Designing a minibinder against a Streptomyces DUF6197 family protein

The binder covers a largely helical surface of its target, a DUF6197 family protein from Streptomyces. One part is a helix face of leucines and other nonpolar residues, bordered by lysine and arginines. The other combines methionines with serines, charged side chains and a proline-bearing loop.

The target sequence is: MTTVTAFRTFTEADTAAAVQIAVAEARFWQGPSGELATGEQVARHLDATLTVLSGRGWARVHGDPDPEPPVVDEAMSTKGLLLCLLRWVRDMARDSGPLTLMIAMMRAQDAAGDSDTSSVGGRVMDALLRARTGALYVSHTAWAEKQGRTFDEVRDVLETAAAFARTHGPATTAGA

The starting binder, with 63 residues and three helices, is: MTLYERVSEVTDFLEETEEPSDEQLLAVAEFIRNAIKELEKRKLKYFVYYYYGPDAAYYMFGR

A model of the two together, with the target as the first chain:
Amino acid sequence: MTTVTAFRTFTEADTAAAVQIAVAEARFWQGPSGELATGEQVARHLDATLTVLSGRGWARVHGDPDPEPPVVDEAMSTKGLLLCLLRWVRDMARDSGPLTLMIAMMRAQDAAGDSDTSSVGGRVMDALLRARTGALYVSHTAWAEKQGRTFDEVRDVLETAAAFARTHGPATTAGA
Amino acid sequence: MTLYERVSEVTDFLEETEEPSDEQLLAVAEFIRNAIKELEKRKLKYFVYYYYGPDAAYYMFGR
Repeated sequence: MTTVTAFRTFTEADTAAAVQIAVAEARFWQGPSGELATGEQVARHLDATLTVLSGRGWARVHGDPDPEPPVVDEAMSTKGLLLCLLRWVRDMARDSGPLTLMIAMMRAQDAAGDSDTSSVGGRVMDALLRARTGALYVSHTAWAEKQGRTFDEVRDVLETAAAFARTHGPATTAGA
Repeated sequence: MTLYERVSEVTDFLEETEEPSDEQLLAVAEFIRNAIKELEKRKLKYFVYYYYGPDAAYYMFGR
């Protein structure tokens, strides 16, 4: 029997196991800059990612290929040629459709985080997924793109990871 | 501004400029070249992030 409405897929045992994964890794909360990300900073990034996905829509996999380059005619004026190229580039730059988890994480980086919180946020999701499944390695990106994945499952991981980071991540600066 | 918005503005500018000067045409050409480079870098960053993770993407492309 399968229930869709009660998406509570992480148990207390799963969370405890994820904590053990995090403490076993000496640099778990350290981003590529070498700086520690606080639990709150990581959680804010994960919350922002969910906001991005909720607003734009979620796609399991990245969508259409790039548009083909325009067919140009040597009889075109310089202005005409440049307009053709601009319209082609504009089509490639168009950004209006639903996003994968990975791209939403990167977009949230600009609004609510940085490379460190992106890296650590991904690592938190990986640890939770490893804890729940027992797998040695899980990539949240590959996990989210697996056939059959639903947005409810992606939301559950993001929310659980944000709560995990707030609870178990490094504290914010004292006395602030 | 997003790249899409910047490209849209330059497209509108060129459409509305009946006889652009050589200087204006060169500026648009350089803008196009830089926009294509930005798009190619973005695609490569997404590829590296997906296959090798966000740390690798940071080390190759910066923030």

All structures and outcomes here are computed, and none is backed by experiment. Each round makes mutations in the parent, meaning the best binder so far, and is judged against it.

1. Problem: Is the Thr2Ser variant predicted to gain or lose affinity compared with the parent? Solution: Neither; predicted affinity is conserved. Position 2 lies in the loop before the binder's first helix, where neither threonine nor serine holds a steady contact with the target. The missing methyl group apparently matters little, and the parent stays.

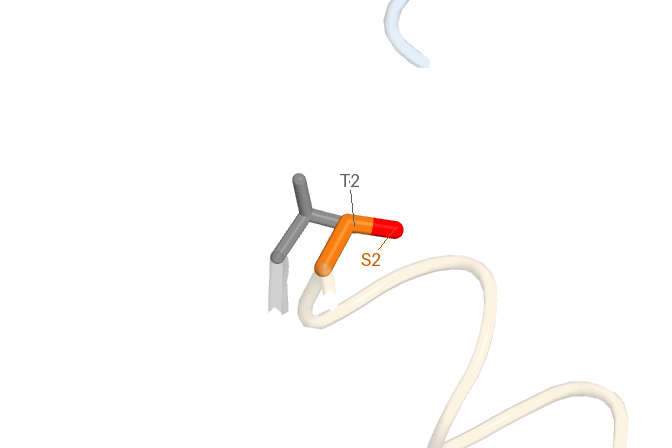
Thr2Ser, with the old side chain in gray and the new in orange; target residues, blue in these close-ups, are too distant to be drawn here. Dashes in these pictures mark polar contacts in a single prediction; the text counts only contacts that most of the models share.

2. Problem: Is the predicted effect of Tyr59Ala on affinity positive, negative or null? Solution: Essentially null. Tyr59, in the third helix, rests against target Pro32. Alanine gives up that contact, and binder Asp55 also leaves the proline. Rings often pack well on proline, but this pairing seems dispensable. The mutation is not kept.

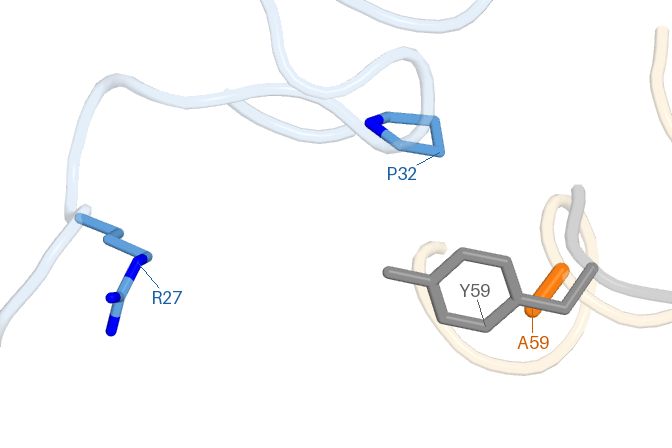
Tyr59Ala, with target Arg27 and Pro32.

3. Problem: In what direction, if any, would Leu3Met, Val10Ile and Glu15Gln move predicted binding? Solution: It stays about put. In the first helix, Met3 and Ile10 keep their predecessors' contacts with target Ala93 and Leu86, respectively. Gln15 leaves target Leu83, turns the salt bridge with target Arg87 into a hydrogen bond and adds a backbone hydrogen bond to target Lys79. Such similar side chains plausibly do similar work. The parent stands.

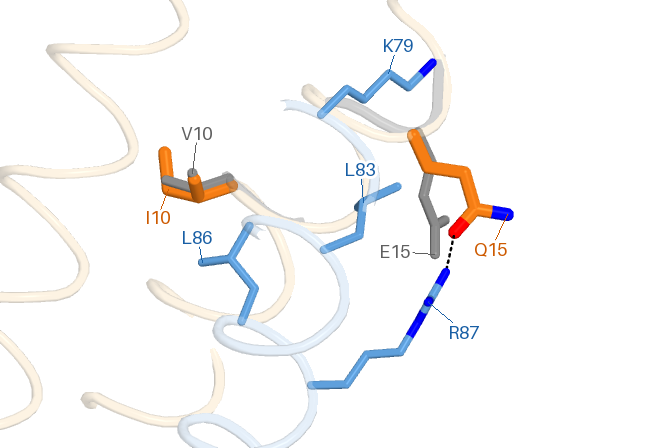
Glu15Gln and Val10Ile, with target Lys79, Leu83, Leu86 and Arg87.

4. Problem: Are Val7Leu, Leu14Gln and Leu39Trp together deleterious to predicted binding? Solution: Yes, severely, and the model cannot place the variant reliably on the target. In the parent, Val7 touches target Leu86, Val89 and Arg90; Leu14 lies against target Lys79, Leu82, Leu83 and Leu86; and Leu39, in the second helix, meets target Met92 and Ala93. A polar amide among leucines could be costly, as could extra bulk at the other two sites, but the causes cannot be separated. All three are discarded.

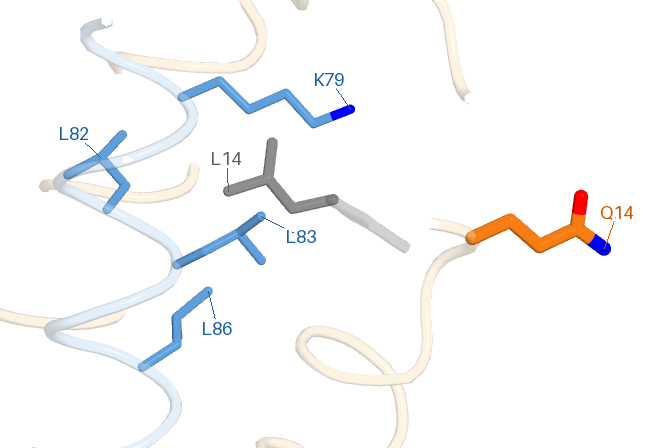
Leu14Gln, with the variant overlaid on the parent's pose, beside target Lys79, Leu82, Leu83 and Leu86.

5. Problem: In terms of predicted binding, is Tyr50Arg an improvement or a regression? Solution: An improvement. Tyr50, in the second helix, packs against target Met102 and Thr141. Arginine keeps the methionine contact and forms a salt bridge with target Glu145. The likely advantage is a side chain that offers both a nonpolar stem and a positive tip to this mixed patch. The variant becomes the parent.

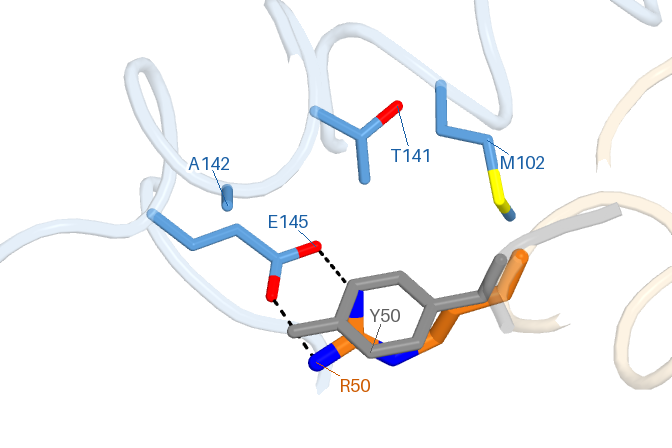
Tyr50Arg, with target Met102, Thr141, Ala142 and Glu145.

6. Problem: Is the variant with Leu14Tyr, Val28Ile and Tyr58Gln predicted to be a stronger or weaker binder? Solution: Weaker. Tyr14 keeps the backbone hydrogen bond to target Lys79 but loses all of the leucine's packing. Ile28 touches target Leu82 and Leu86 as valine does, while Gln58 retains target Pro32 and Ser115 but loses Ser33. Binder Tyr49 also drops its hydrogen bond to target Ser118. Lost nonpolar packing at 14 is a plausible cause, though untested alone. The parent is retained.

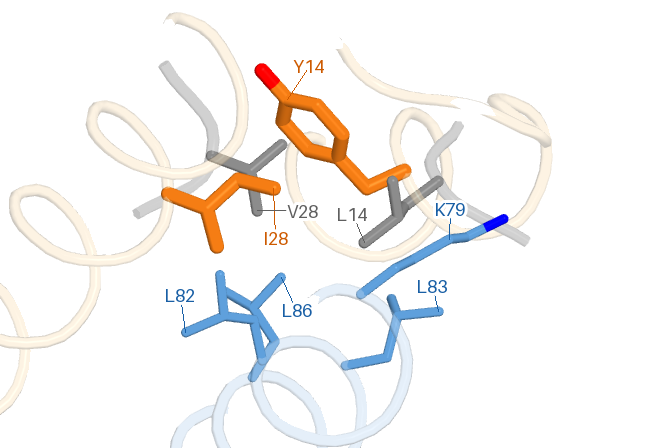
Leu14Tyr and Val28Ile, with target Lys79, Leu82, Leu83 and Leu86.

7. Problem: Do Thr11Asp, Glu15Trp, Phe31Ser and Arg42Asp bring a predicted gain or loss of affinity? Solution: A loss. Asp11 trades packing on target Leu86 for salt bridges with target Arg87 and Arg90, while Trp15 forfeits the glutamate's bridge to Arg87. Ser31 no longer reaches target Leu86, and position 42 is marginal to the interface either way. Farther off, binder Asp55 loses its salt bridge with target Arg123. The new charge pairs apparently fail to cover these losses, and the set is dropped.

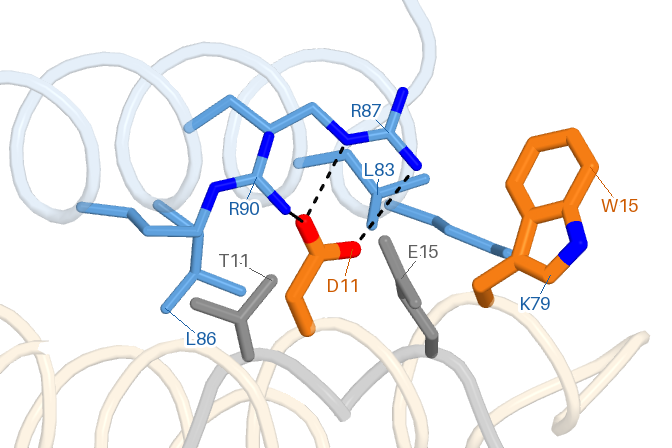
Thr11Asp and Glu15Trp, with target Lys79, Leu83, Leu86, Arg87 and Arg90.

8. Problem: Is the combined effect of Glu15Phe, Ile32Tyr and Lys43Ile on predicted affinity positive, negative or null? Solution: Negative. Phe15 and Ile43 cannot form their predecessors' salt bridges with target Arg87 and Asp66. In the second helix, Tyr32 keeps target Leu85 and reaches Val89 but abandons Leu82 and Leu86. Binder Leu14 also loses target Leu86, and the bridge from binder Asp55 to target Arg123 breaks. Poorer packing and poorer charge pairing may both contribute. Nothing is carried forward.

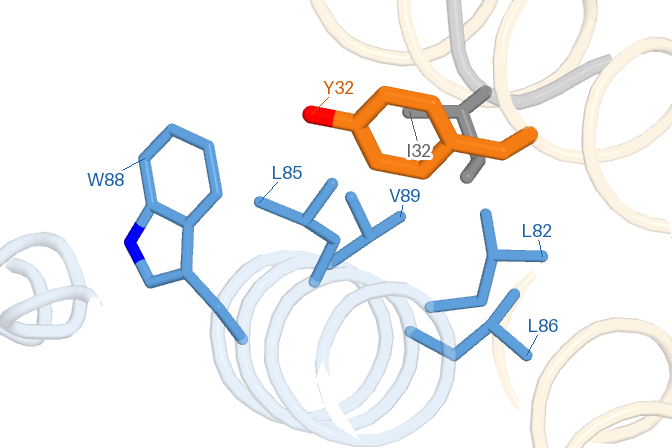
Ile32Tyr, with target Leu82, Leu85, Leu86, Trp88 and Val89.

9. Problem: Which way, if any, would Tyr4Gln, Leu25Tyr and Ala29Trp shift predicted binding? Solution: Neither way, to any real extent. Gln4 loses target Arg90 and hydrogen-bonds to the backbone of target Asp95 instead of to Arg94. Tyr25 keeps the leucine's contacts with target Thr78, Lys79 and Leu82. Trp29 settles against target Leu82 and Leu85, where alanine only grazes the former, but binder Pro20 slips off target Lys79. There seems to be room for large rings here, without net benefit. The parent stays.

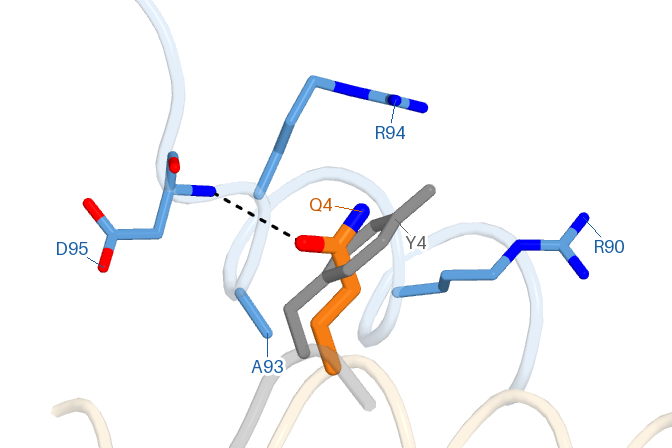
Tyr4Gln, with target Arg90, Ala93, Arg94 and Asp95.

10. Problem: Is the set Pro20Trp, Ile32Ser, Pro54Leu and Arg63Asn deleterious to modelled binding? Solution: Yes, deleterious. Trp20 still touches target Lys79, Leu54 spreads from target Ser119 onto Ser115 and Ser118, and position 63 remains peripheral. Ser32, however, keeps only Leu85 of the isoleucine's target leucines, and binder Leu14 again loses target Leu86. Together with round 8, this suggests that isoleucine fits the patch better than a small polar or large aromatic residue, though neither round isolates it. The set is rejected.

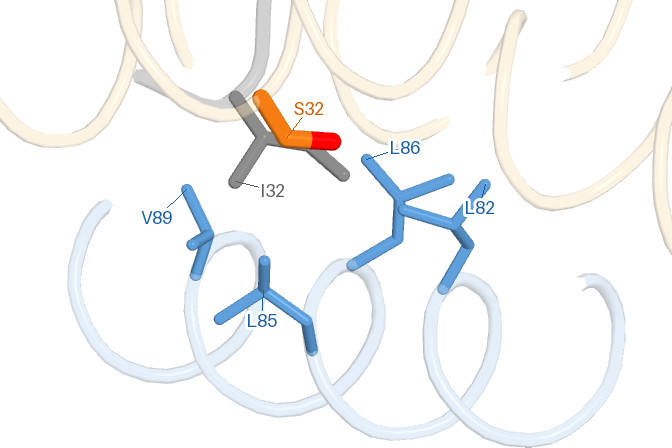
Ile32Ser, with target Leu82, Leu85, Leu86 and Val89.

11. Problem: Are Leu3Met, Tyr4Gln, Val28Ile and Ile36Trp a predicted improvement or regression? Solution: Neither; the variant performs on par. Met3 and Ile28 preserve the existing contacts, and Gln4 again bonds to the backbone of target Asp95. Trp36, in the second helix, exchanges target Val89 for Trp88 and Met92, perhaps an even trade of nonpolar surfaces. The result also makes Val28Ile an unlikely culprit in round 6. The parent is unchanged.

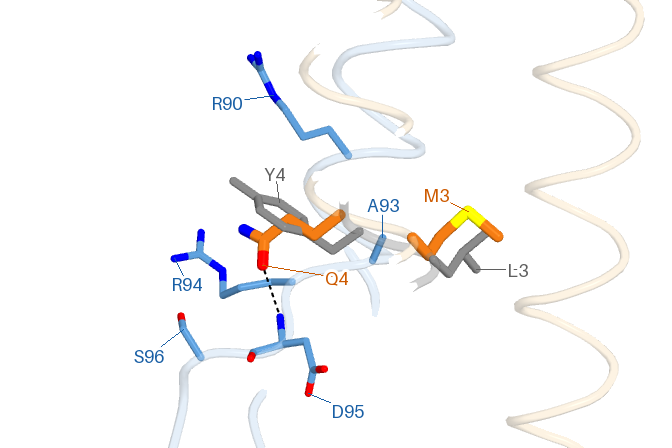
Tyr4Gln and Leu3Met, with target Arg90, Ala93, Arg94, Asp95 and Ser96.

12. Problem: Do Thr11Ile, Val28Ile and Asp55Tyr make a stronger or weaker predicted binder? Solution: A weaker one. Ile11 extends from target Leu86 onto Arg87 and Arg90, and Ile28 packs as before. In the third helix, Tyr55 gains contacts with target Gln30 and Gly31, but loses the hydrogen bond to target Ser119 and replaces the salt bridge to target Arg123 with a hydrogen bond. Binder Val7, Leu14 and Leu25 each lose some packing. The new contacts seem a poor exchange for the old, and the parent stands.

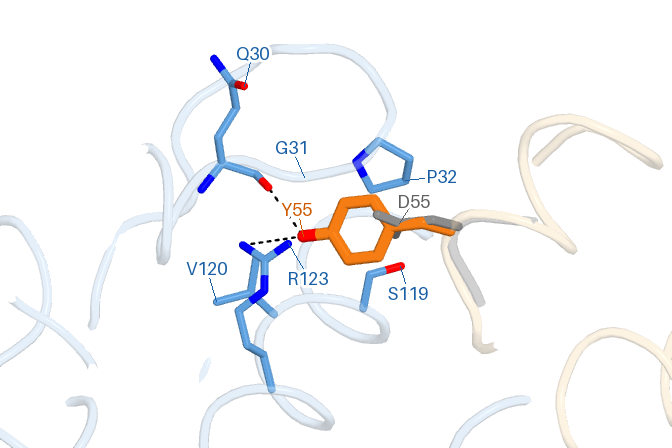
Asp55Tyr, with target Gln30, Gly31, Pro32, Ser119 and Arg123.

13. Problem: Is the variant with Phe13Trp, Leu26Ala, Phe31Ala and Leu39Ile expected to gain or lose affinity? Solution: It gains predicted affinity. Positions 13 and 26 have no lasting target contact before or after, and Ile39 meets target Met92 and Ala93 just as leucine does. Ala31 gives up target Leu86, and binder Tyr49 loses its hydrogen bond to target Ser118. The contacts do not explain the gain, which might arise within the binder's own fold. All four mutations enter the new parent.

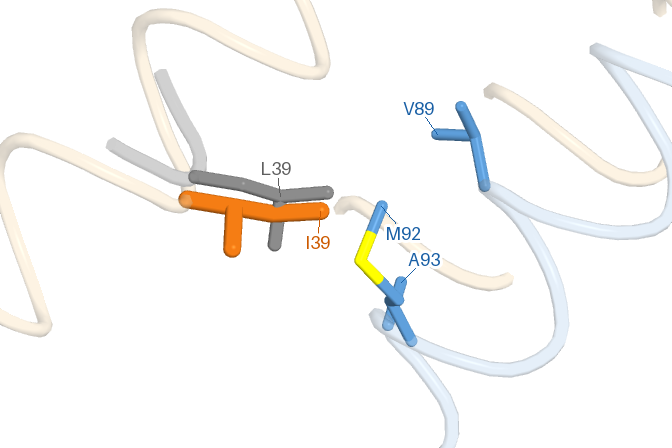
Leu39Ile, with target Val89, Met92 and Ala93.

14. Problem: Is the computed effect of Tyr58Arg on affinity positive, negative or null? Solution: Negative. Tyr58, in the third helix, lies across target Pro32, Ser33 and Ser115. Arginine hydrogen-bonds to Ser115 but leaves the other two. Binder Tyr49 and Pro54 gain contacts around target Ser118, yet binder Tyr46 loses target Met102, and binder Asp55 loses its bonds to target Ser119 and Arg123. The ring probably helps seat this helix against the target loop. Tyrosine stays.

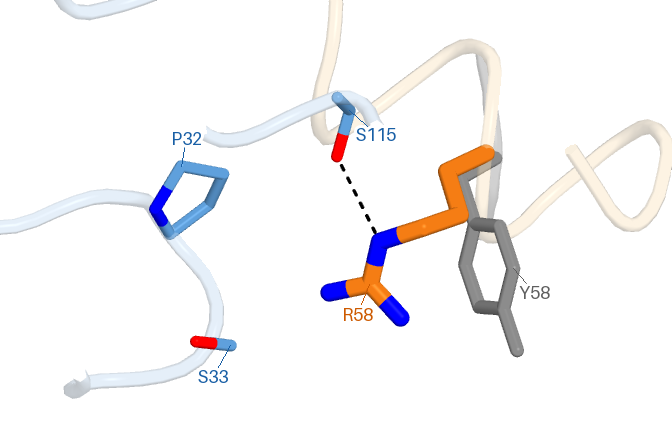
Tyr58Arg, with the parent overlaid on the variant's pose, beside target Pro32, Ser33 and Ser115.

15. Problem: In what direction, if any, would Glu18Lys, Tyr46Gln, Tyr58Lys and Arg63Met move predicted binding? Solution: Downward. Loop position 18 only brushes target Lys79 with either charge. Gln46 preserves the contacts with target Met102, Ile103 and Met106, and Met63 adds packing on that Met106. Lys58 touches target Pro32 and hydrogen-bonds to target Ser115 but, like glutamine and arginine before it, loses target Ser33. Given round 14, the missing ring is a reasonable suspect. None is adopted.

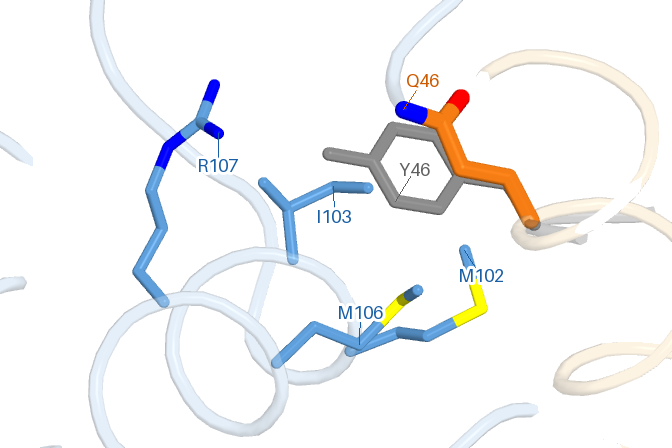
Tyr46Gln, with target Met102, Ile103, Met106 and Arg107.

16. Problem: Are Leu44Arg, Tyr46Ser and Ala57Val deleterious to predicted binding? Solution: No; together they are advantageous. Positions 44 and 57 make no consistent target contact in either form. In the second helix, Ser46 only skims target Met102, Ile103 and Met106, which the tyrosine packs against. That packing is evidently not essential, but the contacts offer no reason for the gain, and no single mutation can be credited. This variant becomes the parent.

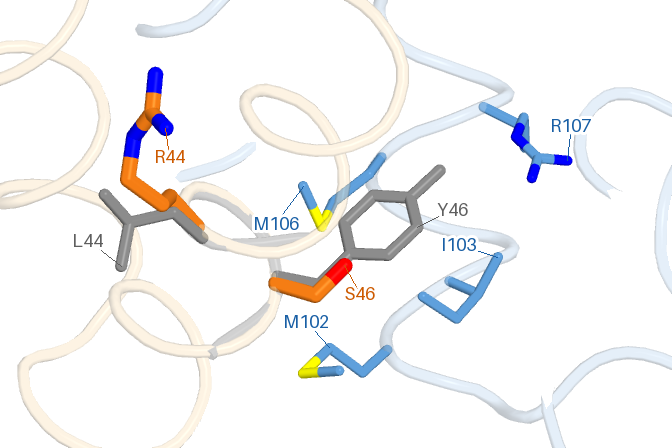
Tyr46Ser and Leu44Arg, with target Met102, Ile103, Met106 and Arg107.

17. Problem: For predicted binding, are Leu25Ala, Lys43Arg and Pro54Ile an improvement or a regression? Solution: A regression. Arg43 keeps the salt bridge with target Asp66, and Ile54 adds target Ser118 to its contact with Ser119. Ala25 loses target Lys79 and scarcely reaches target Thr78 and Leu82. Binder Ile32 also loses that Leu82, and binder Tyr49 its packing on target His140. Since tyrosine at 25 is tolerated in round 9, the site may need bulk, although replacing the proline could also matter. The parent is retained.

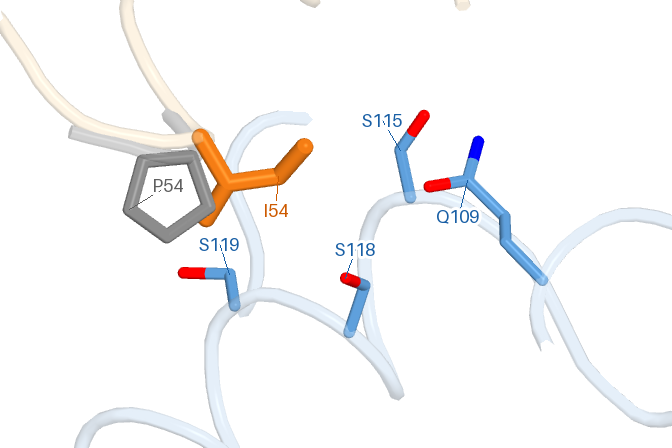
Pro54Ile, with target Gln109, Ser115, Ser118 and Ser119.

18. Problem: Is the variant with Met1Pro, Glu9Ala, Tyr59Arg and Arg63Asp predicted to bind more strongly or more weakly? Solution: Neither; it is about on par. Positions 1 and 9 stay clear of the target. Arg59 and binder Asp55 both let go of target Pro32, echoing round 2. At the binder's tail, Asp63 makes backbone hydrogen bonds to target Gln109 and Ser115, which arginine only grazes. These look like minor changes at the rim, and they are not kept.

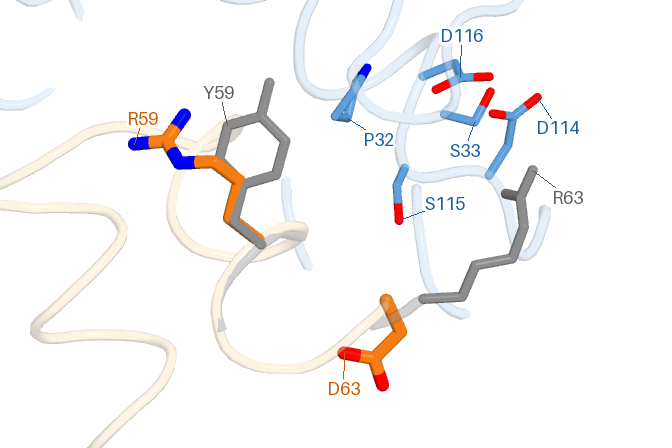
Arg63Asp and Tyr59Arg, with target Pro32, Ser33, Asp114, Ser115 and Asp116.

19. Problem: Is the Ser46Pro variant predicted to gain or lose affinity? Solution: It loses a great deal. The serine's faint contacts with target Met102, Ile103 and Met106 vanish. Binder Tyr49 loses both its packing and its hydrogen bond with target His140, and binder Asp55 leaves target Pro32. Proline lacks the backbone hydrogen that a helix needs, so it probably distorts the second helix and displaces its neighbors. Serine stays.

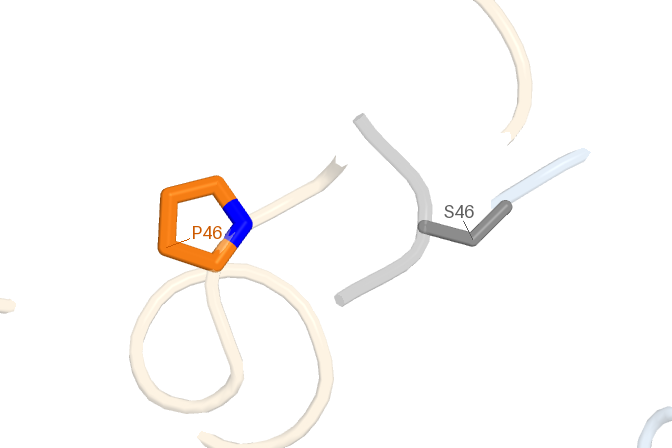
Ser46Pro, with the parent overlaid on the variant's pose and no target residue near enough to be drawn.

The best design overall comes from round 16 and carries Phe13Trp, Leu26Ala, Phe31Ala, Leu39Ile, Leu44Arg, Tyr46Ser, Tyr50Arg and Ala57Val. It is predicted to bind far better than the starting design, with a confidently modelled interface.

Its sequence is: MTLYERVSEVTDWLEETEEPSDEQLAAVAEAIRNAIKEIEKRKRKSFVYRYYGPDAVYYMFGR

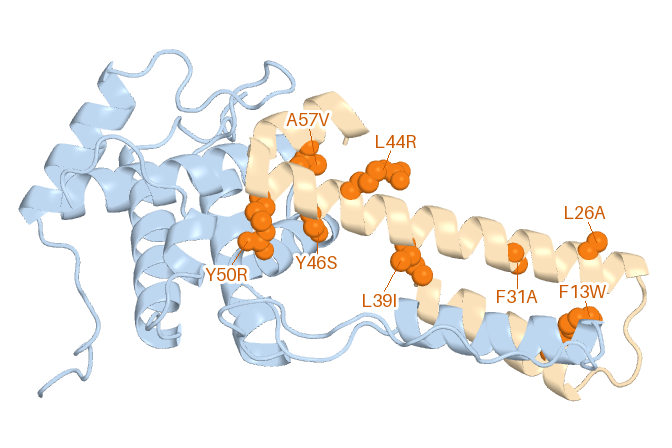
The final complex, with the target in pale blue, the binder in pale orange and the side chains that differ from the start as orange spheres.

What does this target want from a binder? The predictions favor nonpolar side chains along the target helix face from Leu82 to Ala93, supplied by binder Val7, Val10, Leu14, Leu25, Val28, Ile32, Ile36 and Ile39. Leucine at 14, isoleucine at 32 and a sizeable residue at 25 look worth keeping, though that evidence comes from combined mutations.

Around this core, the predictions favor complementary charges. Arg50 facing target Glu145 is the one gain traced to a single mutation. Binder Asp55 pairs with target Arg123, Lys43 with target Asp66 and Glu15 with target Arg87, although glutamine at 15 appears tolerated. Tyrosine suits position 58, against target Pro32, Ser33 and Ser115, and binder Tyr49 spans target Met102, Met106 and His140. Positions 2, 59 and 63 seem permissive.

The predictions disfavor proline at 46, long polar replacements for Tyr58, and changes that pull binder Leu14 off target Leu86 or separate binder Asp55 from target Arg123. They do not reliably reward extra contacts, since several variants that add them fare no better, while two that shed them improve.